Designing a minibinder against a Rhodobacterales NUDIX domain protein

This site on a NUDIX domain protein from Rhodobacterales posed a mixed chemical problem. Its strands and loops presented lysines and arginines beside exposed hydrophobic side chains, so a partner had to cover nonpolar surface while accommodating positive charge. All structures and binding outcomes here were computed rather than measured.

Target sequence: MLGTGHSSAGGPGSETGVSFQAKLDIPPEFRSYEAKDIRTQYAALCYRVVNDKTRILLITSRGTKRWIVPKGWPMTGKEPHQAALQEAAEEAGVIGRAAPEPLGRYSYMKLLDSGVEAPCIGLLFAVRVHLLRAEYPEANERDRRWFSRKKAARRVSEPDLARLIRGFDPAIPR

Starting binder, 70 residues: MDVEFSEEIDDLEDEFNDSFFEKVSKAFQKMNPDNMTEEQFEAWDKFVDKEAKKQMKEFRSKLKKLLAKR

Computed backbone of the complex, before any changes:
């Protein structure tokens, strides 16, 4: 029986996408790994500012239902922030604008389809949300919810991601 | 007490803002957002921000009246 599963990015590790910067900025916890074995995903910190309050959009992961930010693998022909925005559109129904300068990075171990855990760096981009679609590709697979910065930082699993969320200042021009 | 009350008010305001944004997002989707320019999205954002402030002012006024009846 022919499978029809599809993801926007092909398999693990975009080896052609490993950059000088990734090699130079290897997180201390990953120094035992070769740079070619460390994978990069592009992630979206989806936000809006209303009545002087910053609202952060989080989604649940499909398997464990943990609160995460939208993220995915590099996409051929797209800049990193454009890939993050595309993932936000597919996973959270976001119509918005991604800033090209990253907010920072966070680290995690990702269980690949092969069953092997791989070290990953999530490169985080600010995405200003204009509106949310009611229908989008992963609407039936994931919950989405708005949080304050403080509450969003408490919900995510990664301490460095939590730190990026807590320190996020939407008033900085992007 | 004052801190506790303030936090509850913040949660109510957050819920109100989120609900407002959901409503305007649904209404806006009828205008075919896939064809909008960056300039049109910026105008939309300004409109939404202005309306959110107006609605929040009215919400806060109603909330104050409700709390004063205690």
């Amino acid at each position: 029986m022919l499978g029809t599963g599809h993801s926007s990015a092909g398999g693990p590790g975009s080896e052609t996408g490993v950059s000088f910067q990734a090699k130079l900025d290897i997180p201390p916890e990953f120094r035992s790994y070769e740079a070619k074995d460390i994978r990069t995903q592009y992630a979206a910190l989806c936000y809006r500012v209303v009545n002087d309050k910053t609202r952060i959009l989080l989604i649940t992961s499909r398997g464990t239902k943990r609160w995460i930010v939208p993220k995915g693998w590099p996409m051929t022909g797209k800049e990193p922030h454009q890939a993050a925005l595309q993932e936000a559109a597919e996973e959270a129904g976001v119509i918005g604008r991604a800033a090209p300068e990253p907010l920072g990075r966070y680290s995690y171990m990702k269980l690949l389809d092969s069953g092997v855990e791989a070290p990953c760096i999530g490169l985080l981009f600010a995405v200003r949300v204009h509106l949310l679609r009611a229908e989008y590709p992963e609407a039936n697979e994931r919950d989405r919810r708005w949080f304050s910065r403080k509450k969003a930082a408490r919900r995510v699993s990664e301490p460095d991601l939590a730190r990026l969320i807590r320190g996020f200042d939407p008033a900085i021009p992007r | 007490m004052d801190v506790e009350f303030s936090e509850e008010i913040d949660d109510l305001e957050d819920e109100f803002n989120d609900s407002f944004f959901e409503k305007v997002s649904k209404a806006f989707q009828k205008m075919n957002p896939d064809n909008m320019t960056e300039e049109q999205f910026e105008a939309w954002d300004k409109f939404v921000d202005k309306e959110a402030k107006k609605q929040m002012k009215e919400f806060r006024s109603k909330l104050k009246k409700l709390l004063a009846k205690r």

The binder met the site with two helices joined by a loop. Each candidate was a mutation of the incumbent, the best design up to that point.

1. In the starting binder, D45->E impaired predicted binding. The helix 2 aspartate had formed a salt bridge with target R128 and a hydrogen bond to target H130. Glutamate kept both and lost only some packing against R128, so the contacts explained little of the decline.

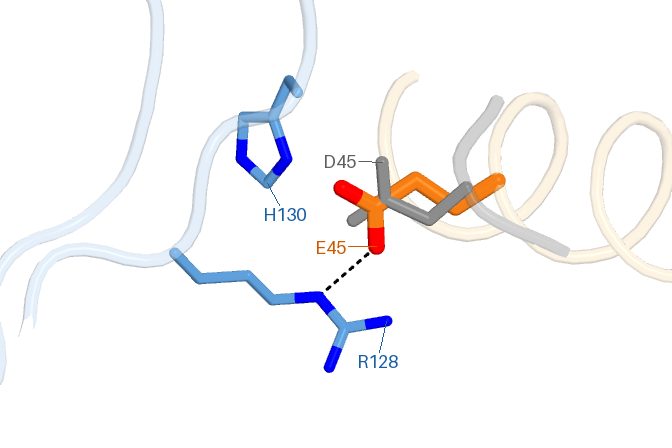
D45->E beside target R128 and H130, with the old side chain gray, the new one orange and target residues blue. Each close-up shows one of several predicted models, with close polar atoms joined by dashes; the text follows the consensus of the predictions, so the two can differ.

2. Once S25->A was introduced, the design became a tighter binder in the model, and the new incumbent. In helix 1, serine had touched target L131 and hydrogen-bonded to the backbone of L132. Alanine instead rested against target L132 and A134 in a shifted pose, where binder D14 gained a salt bridge to target K151. A small nonpolar group probably suited this patch, although the gain may have come from the wider rearrangement.

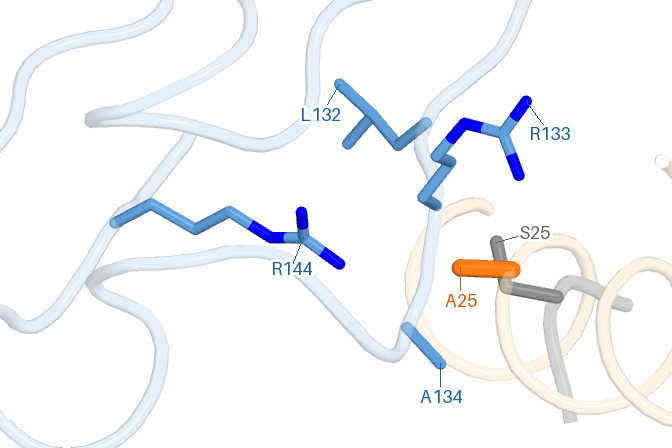
S25->A near target L132, R133, A134 and R144, with the old binder laid onto the new pose.

3. The candidate carrying F21->Y outperformed the incumbent in predicted binding and replaced it. The helix 1 phenylalanine had lain against target R48, V50 and W146. Tyrosine gave up V50, kept the others and added a hydrogen bond to R48, while binder E13 gained a salt bridge to target R55. Its hydroxyl plausibly offered the arginine a polar partner without sacrificing aromatic packing.

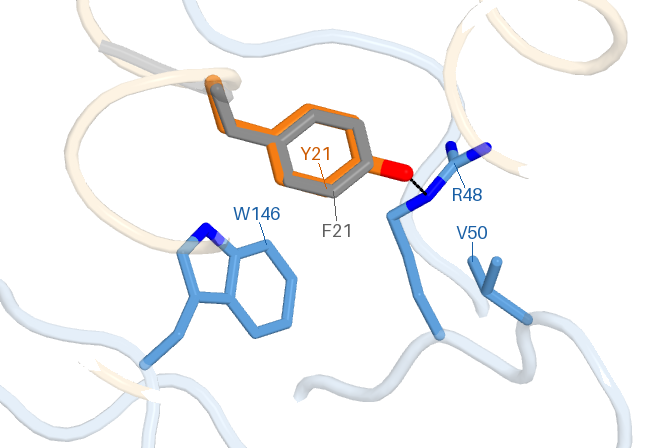
F21->Y with target R48, V50 and W146.

4. With D14->S added, binding was predicted to weaken. This helix 1 aspartate had paired with target R55 and K151, whereas serine only grazed R55, W146 and S148. Binder R60 also came near the like-charged target K53. The basic cluster apparently called for a carboxylate here.

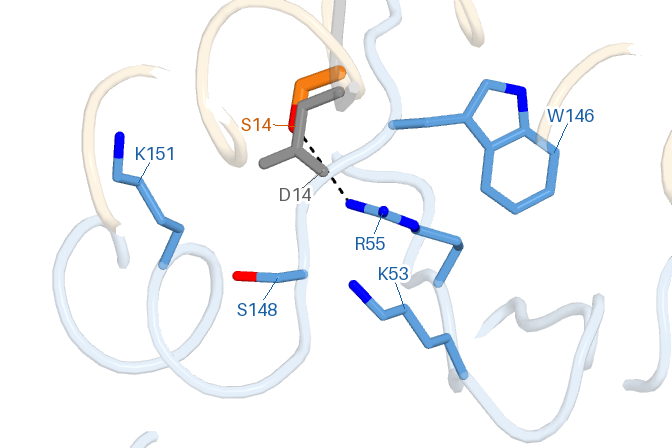
D14->S among target K53, R55, W146, S148 and K151.

5. When D45->E was examined again, now alongside A25 and Y21, the computed result was parity with the incumbent, and it was not retained. Both acids touched and hydrogen-bonded to target H130. Neither paired with target R128 in this pose, which may be why the extra length no longer mattered.

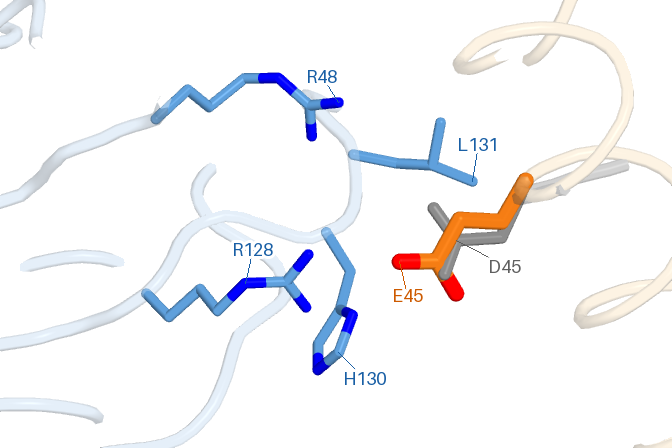
D45->E with target R48, R128, H130 and L131.

6. D11->G greatly impaired predicted binding. The aspartate had formed a salt bridge with target K151, which glycine scarcely reached. Glycine also tends to destabilize helices, so the mutation may have cost both a charge pair and some order in helix 1.

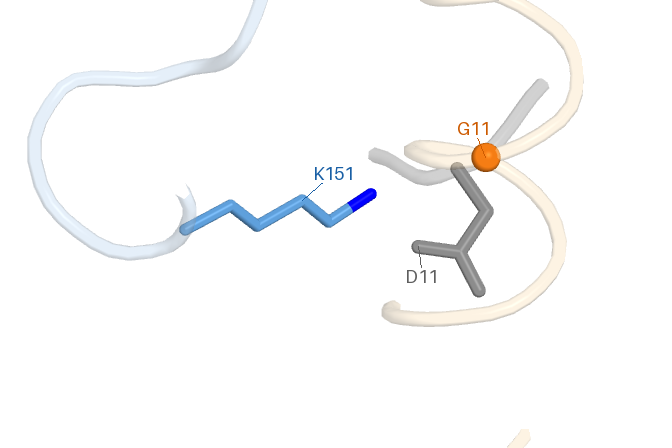
D11->G opposite target K151.

7. Once D34->K was introduced, the design became a weaker binder in the model. The loop aspartate had formed a salt bridge with target R133, but lysine found no lasting partner. Reversing the charge presumably turned attraction into repulsion.

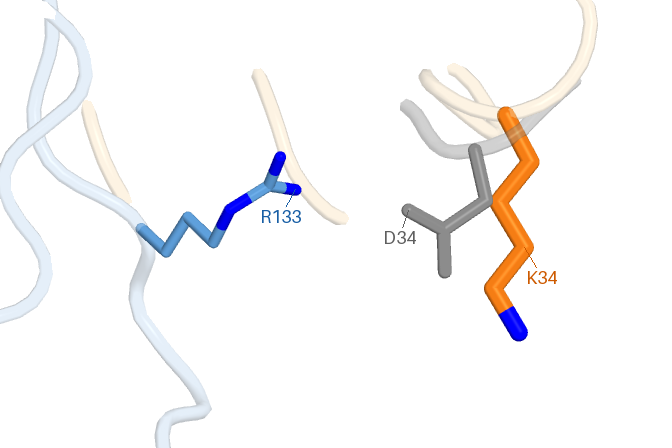
D34->K near target R133.

8. The candidate carrying M36->P fell far below the incumbent in predicted binding. This loop methionine had made no stable contact with the target, and proline merely brushed target R133. However, the bridge from binder D34 to R133 disappeared, and new salt bridges from binder D45 to target R48 and R128 did not compensate. Proline's constrained backbone may have reshaped the loop.

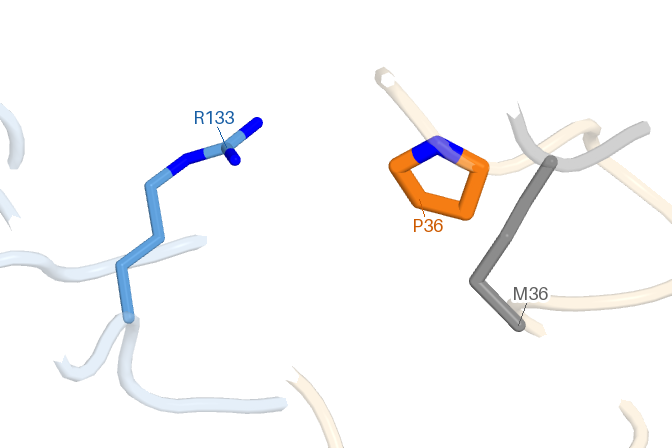
M36->P near target R133.

9. With N17->V in helix 1, binding was expected to weaken. Asparagine had leaned on target R55, and valine touched both R55 and W146. Elsewhere, binder A52 and K53 lost their hold on target V50 and N51, and binder R60 approached the like-charged target R55. The added nonpolar contact seemed not to repay these disturbances.

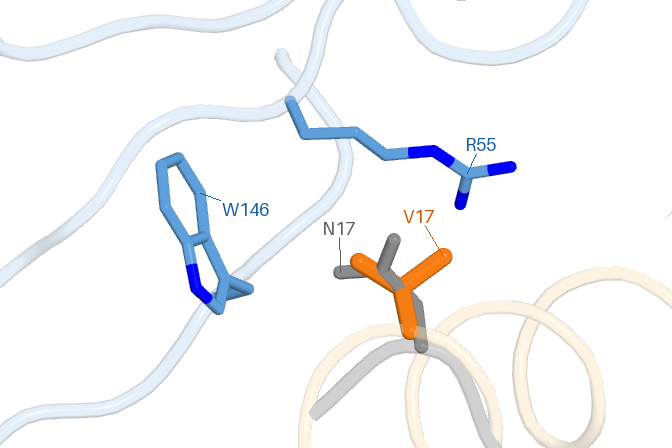
N17->V with target R55 and W146.

10. For K53->V in the binder's helix 2, the computed result was parity, and the incumbent stayed. Lysine had touched target N51 and hydrogen-bonded to it through the binder's backbone. Valine kept only the hydrogen bond, suggesting that the side-chain contact contributed little.

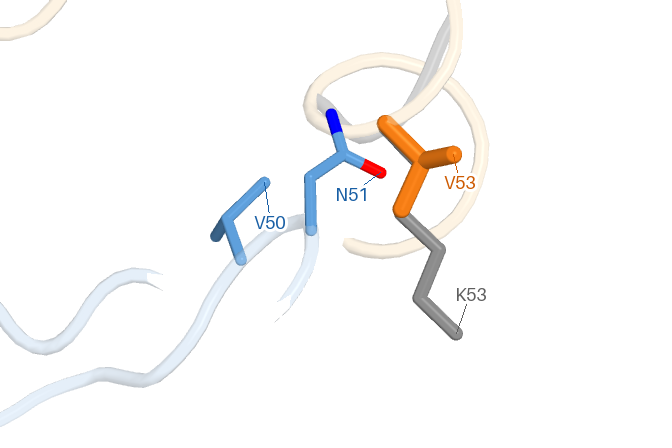
Binder K53->V beside target V50 and N51.

11. Y21->V severely impaired predicted binding. Valine touched target R48 and V50 but lost tyrosine's hydrogen bond to R48 and its contact with W146. The pose shifted, breaking the bridge between binder E13 and target R55. Together with the phenylalanine comparison, this suggested that the position needed a ring's reach and benefited further from a hydroxyl.

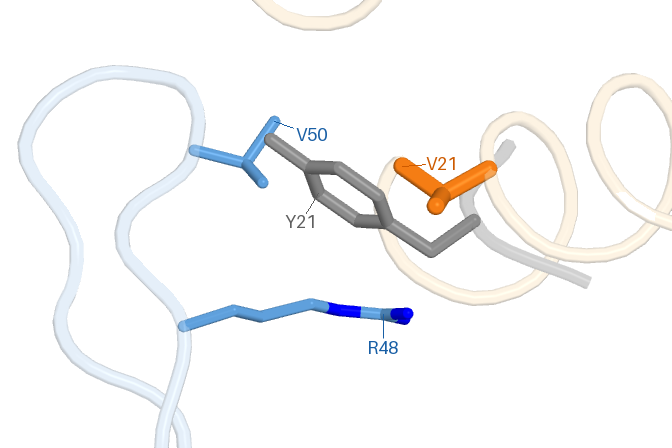
Y21->V with target R48 and V50, the old binder laid onto the new pose.

12. Once A25->F was introduced, the design became a much weaker binder in the model. Phenylalanine kept alanine's contacts with target L132 and A134 and added R133, but the pose moved, and binder E13, N17 and D18 lost contacts with target R55 or R145. The ring was probably too bulky for the close approach that alanine allowed.

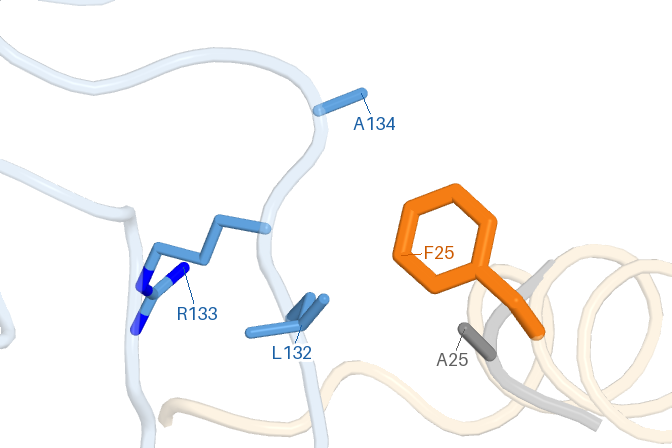
A25->F with target L132, R133 and A134, the old binder laid onto the new pose.

13. The candidate carrying P33->Q fell well short of the incumbent in predicted binding. The loop proline had only skimmed target R133, and the mutant could not be placed reliably, leaving no contacts to interpret. Proline's rigidity may have organized the loop next to binder D34.

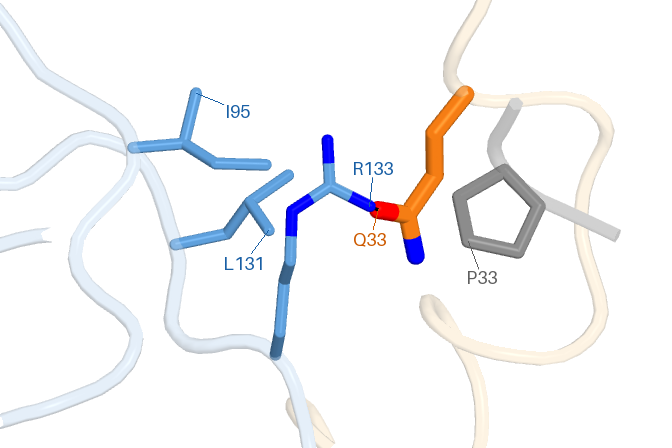
P33->Q near target I95, L131 and R133.

14. With K26->A, binding was predicted to stay about the same, and the incumbent was kept. Lysine and alanine each made only glancing contact with target A134, consistent with a helix 1 position at the margin of the interface.

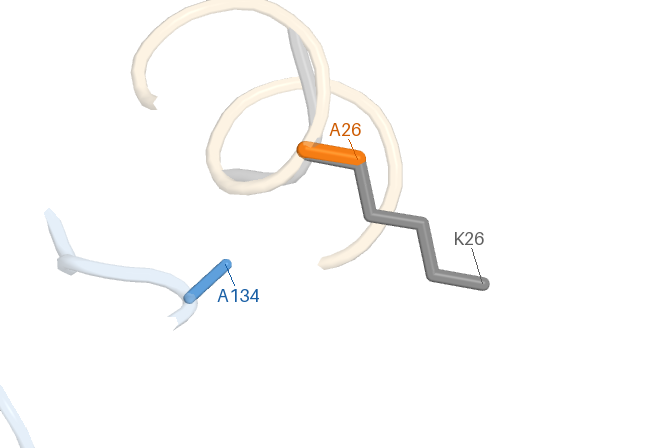
K26->A near target A134.

15. For binder K53->H, the computed result was again parity, and the mutation was not carried forward. Histidine preserved lysine's contact and backbone hydrogen bond with target N51 and also touched V50. That lysine, valine and histidine fared alike suggested that the backbone mattered more than the side chain.

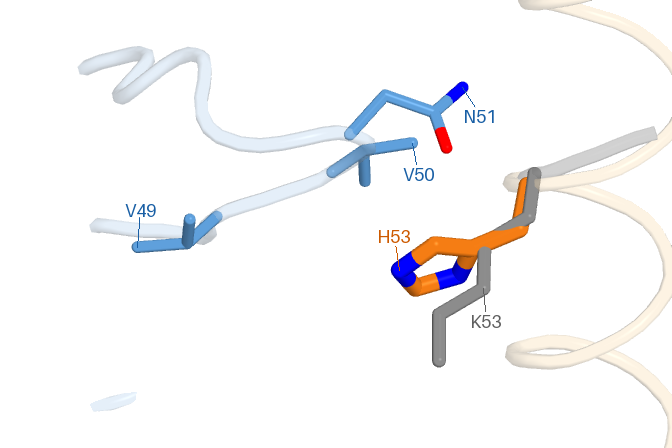
Binder K53->H beside target V49, V50 and N51.

16. F41->L impaired predicted binding. In helix 2, phenylalanine had covered target I95 and L131, whereas leucine lost I95 and hardly met L131. Binder Q29 gained hydrogen bonds to the target backbone, but these apparently could not replace the ring's coverage of the hydrophobic patch.

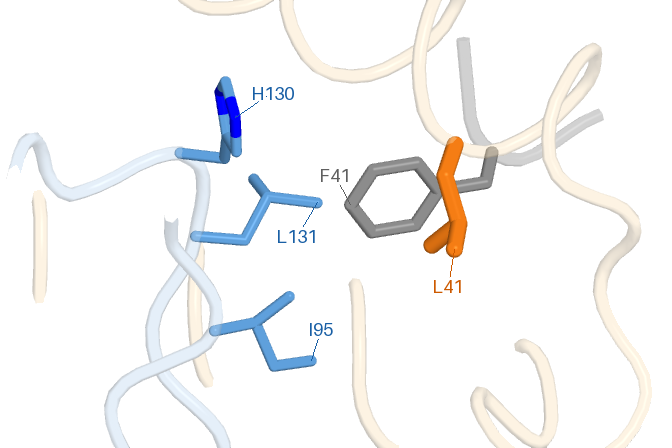
F41->L with target I95, H130 and L131.

17. Once Q29->Y was introduced, the design became a far weaker binder in the model. The helix 1 glutamine had rested against target A134 and E135, while tyrosine lay against R133 and A134. The pose shifted, and binder E13, N17 and D18 lost the same contacts as with A25->F. This again suggested that a ring facing this target loop displaced the helix.

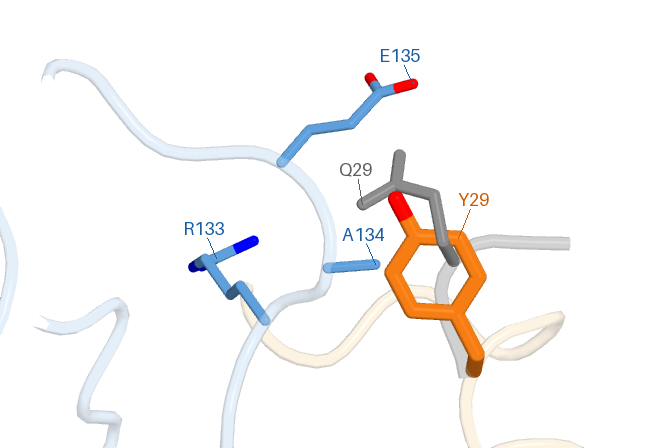
Q29->Y with target R133, A134 and E135.

18. The candidate carrying W44->Y greatly underperformed the incumbent in predicted binding. The helix 2 tryptophan had pressed against target L131, but the tyrosine variant gave no trustworthy arrangement of the complex. The larger indole may have supported both the interface and the packing between the binder's helices, though no contacts could confirm this.

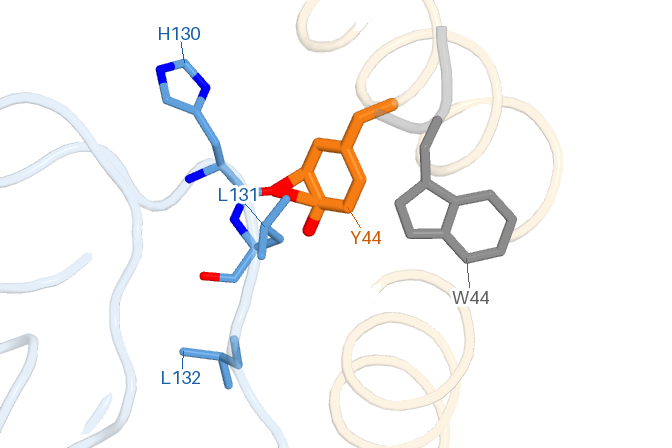
W44->Y near target H130, L131 and L132.

The best design overall was candidate 3, carrying S25->A + F21->Y. Its interface was modelled with confidence, and its predicted binding was far better than that of the starting binder.

Final sequence: MDVEFSEEIDDLEDEFNDSFYEKVAKAFQKMNPDNMTEEQFEAWDKFVDKEAKKQMKEFRSKLKKLLAKR

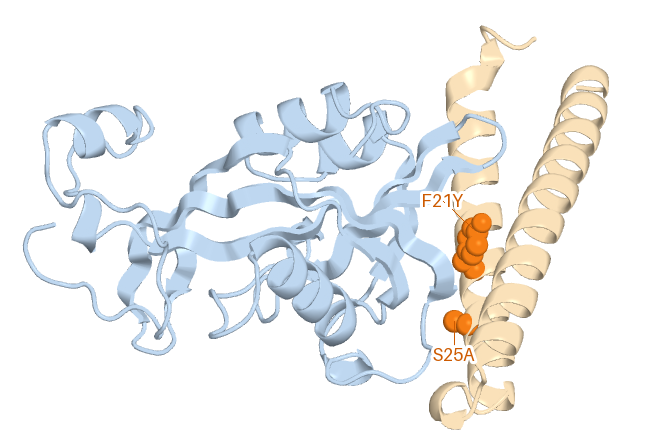
The whole final complex, with the target pale blue, the binder pale orange and the side chains that differ from the start as orange spheres.

The predictions favored a binder that met the target's positive charges with acids. Binder D11 and D14 served the cluster around target R55 and K151, and D34 served target R133. Binder D10, E13, E22 and D49 formed further salt bridges, but were never varied.

On the nonpolar surface, side-chain size had to match the position. The predictions favored tyrosine at binder position 21, against target R48 and W146, and phenylalanine at 41 and tryptophan at 44, over the patch around target L131. Facing target A134, they favored alanine at 25 and glutamine at 29. Binder positions 26 and 53 tolerated the replacements tried, and glutamate at 45 offered no advantage.

The changes to avoid, by these predictions, were removing or reversing the tested acidic charges, shrinking the aromatic anchors, placing rings at 25 or 29, putting valine at 17, and altering the loop by removing proline at 33 or adding it at 36.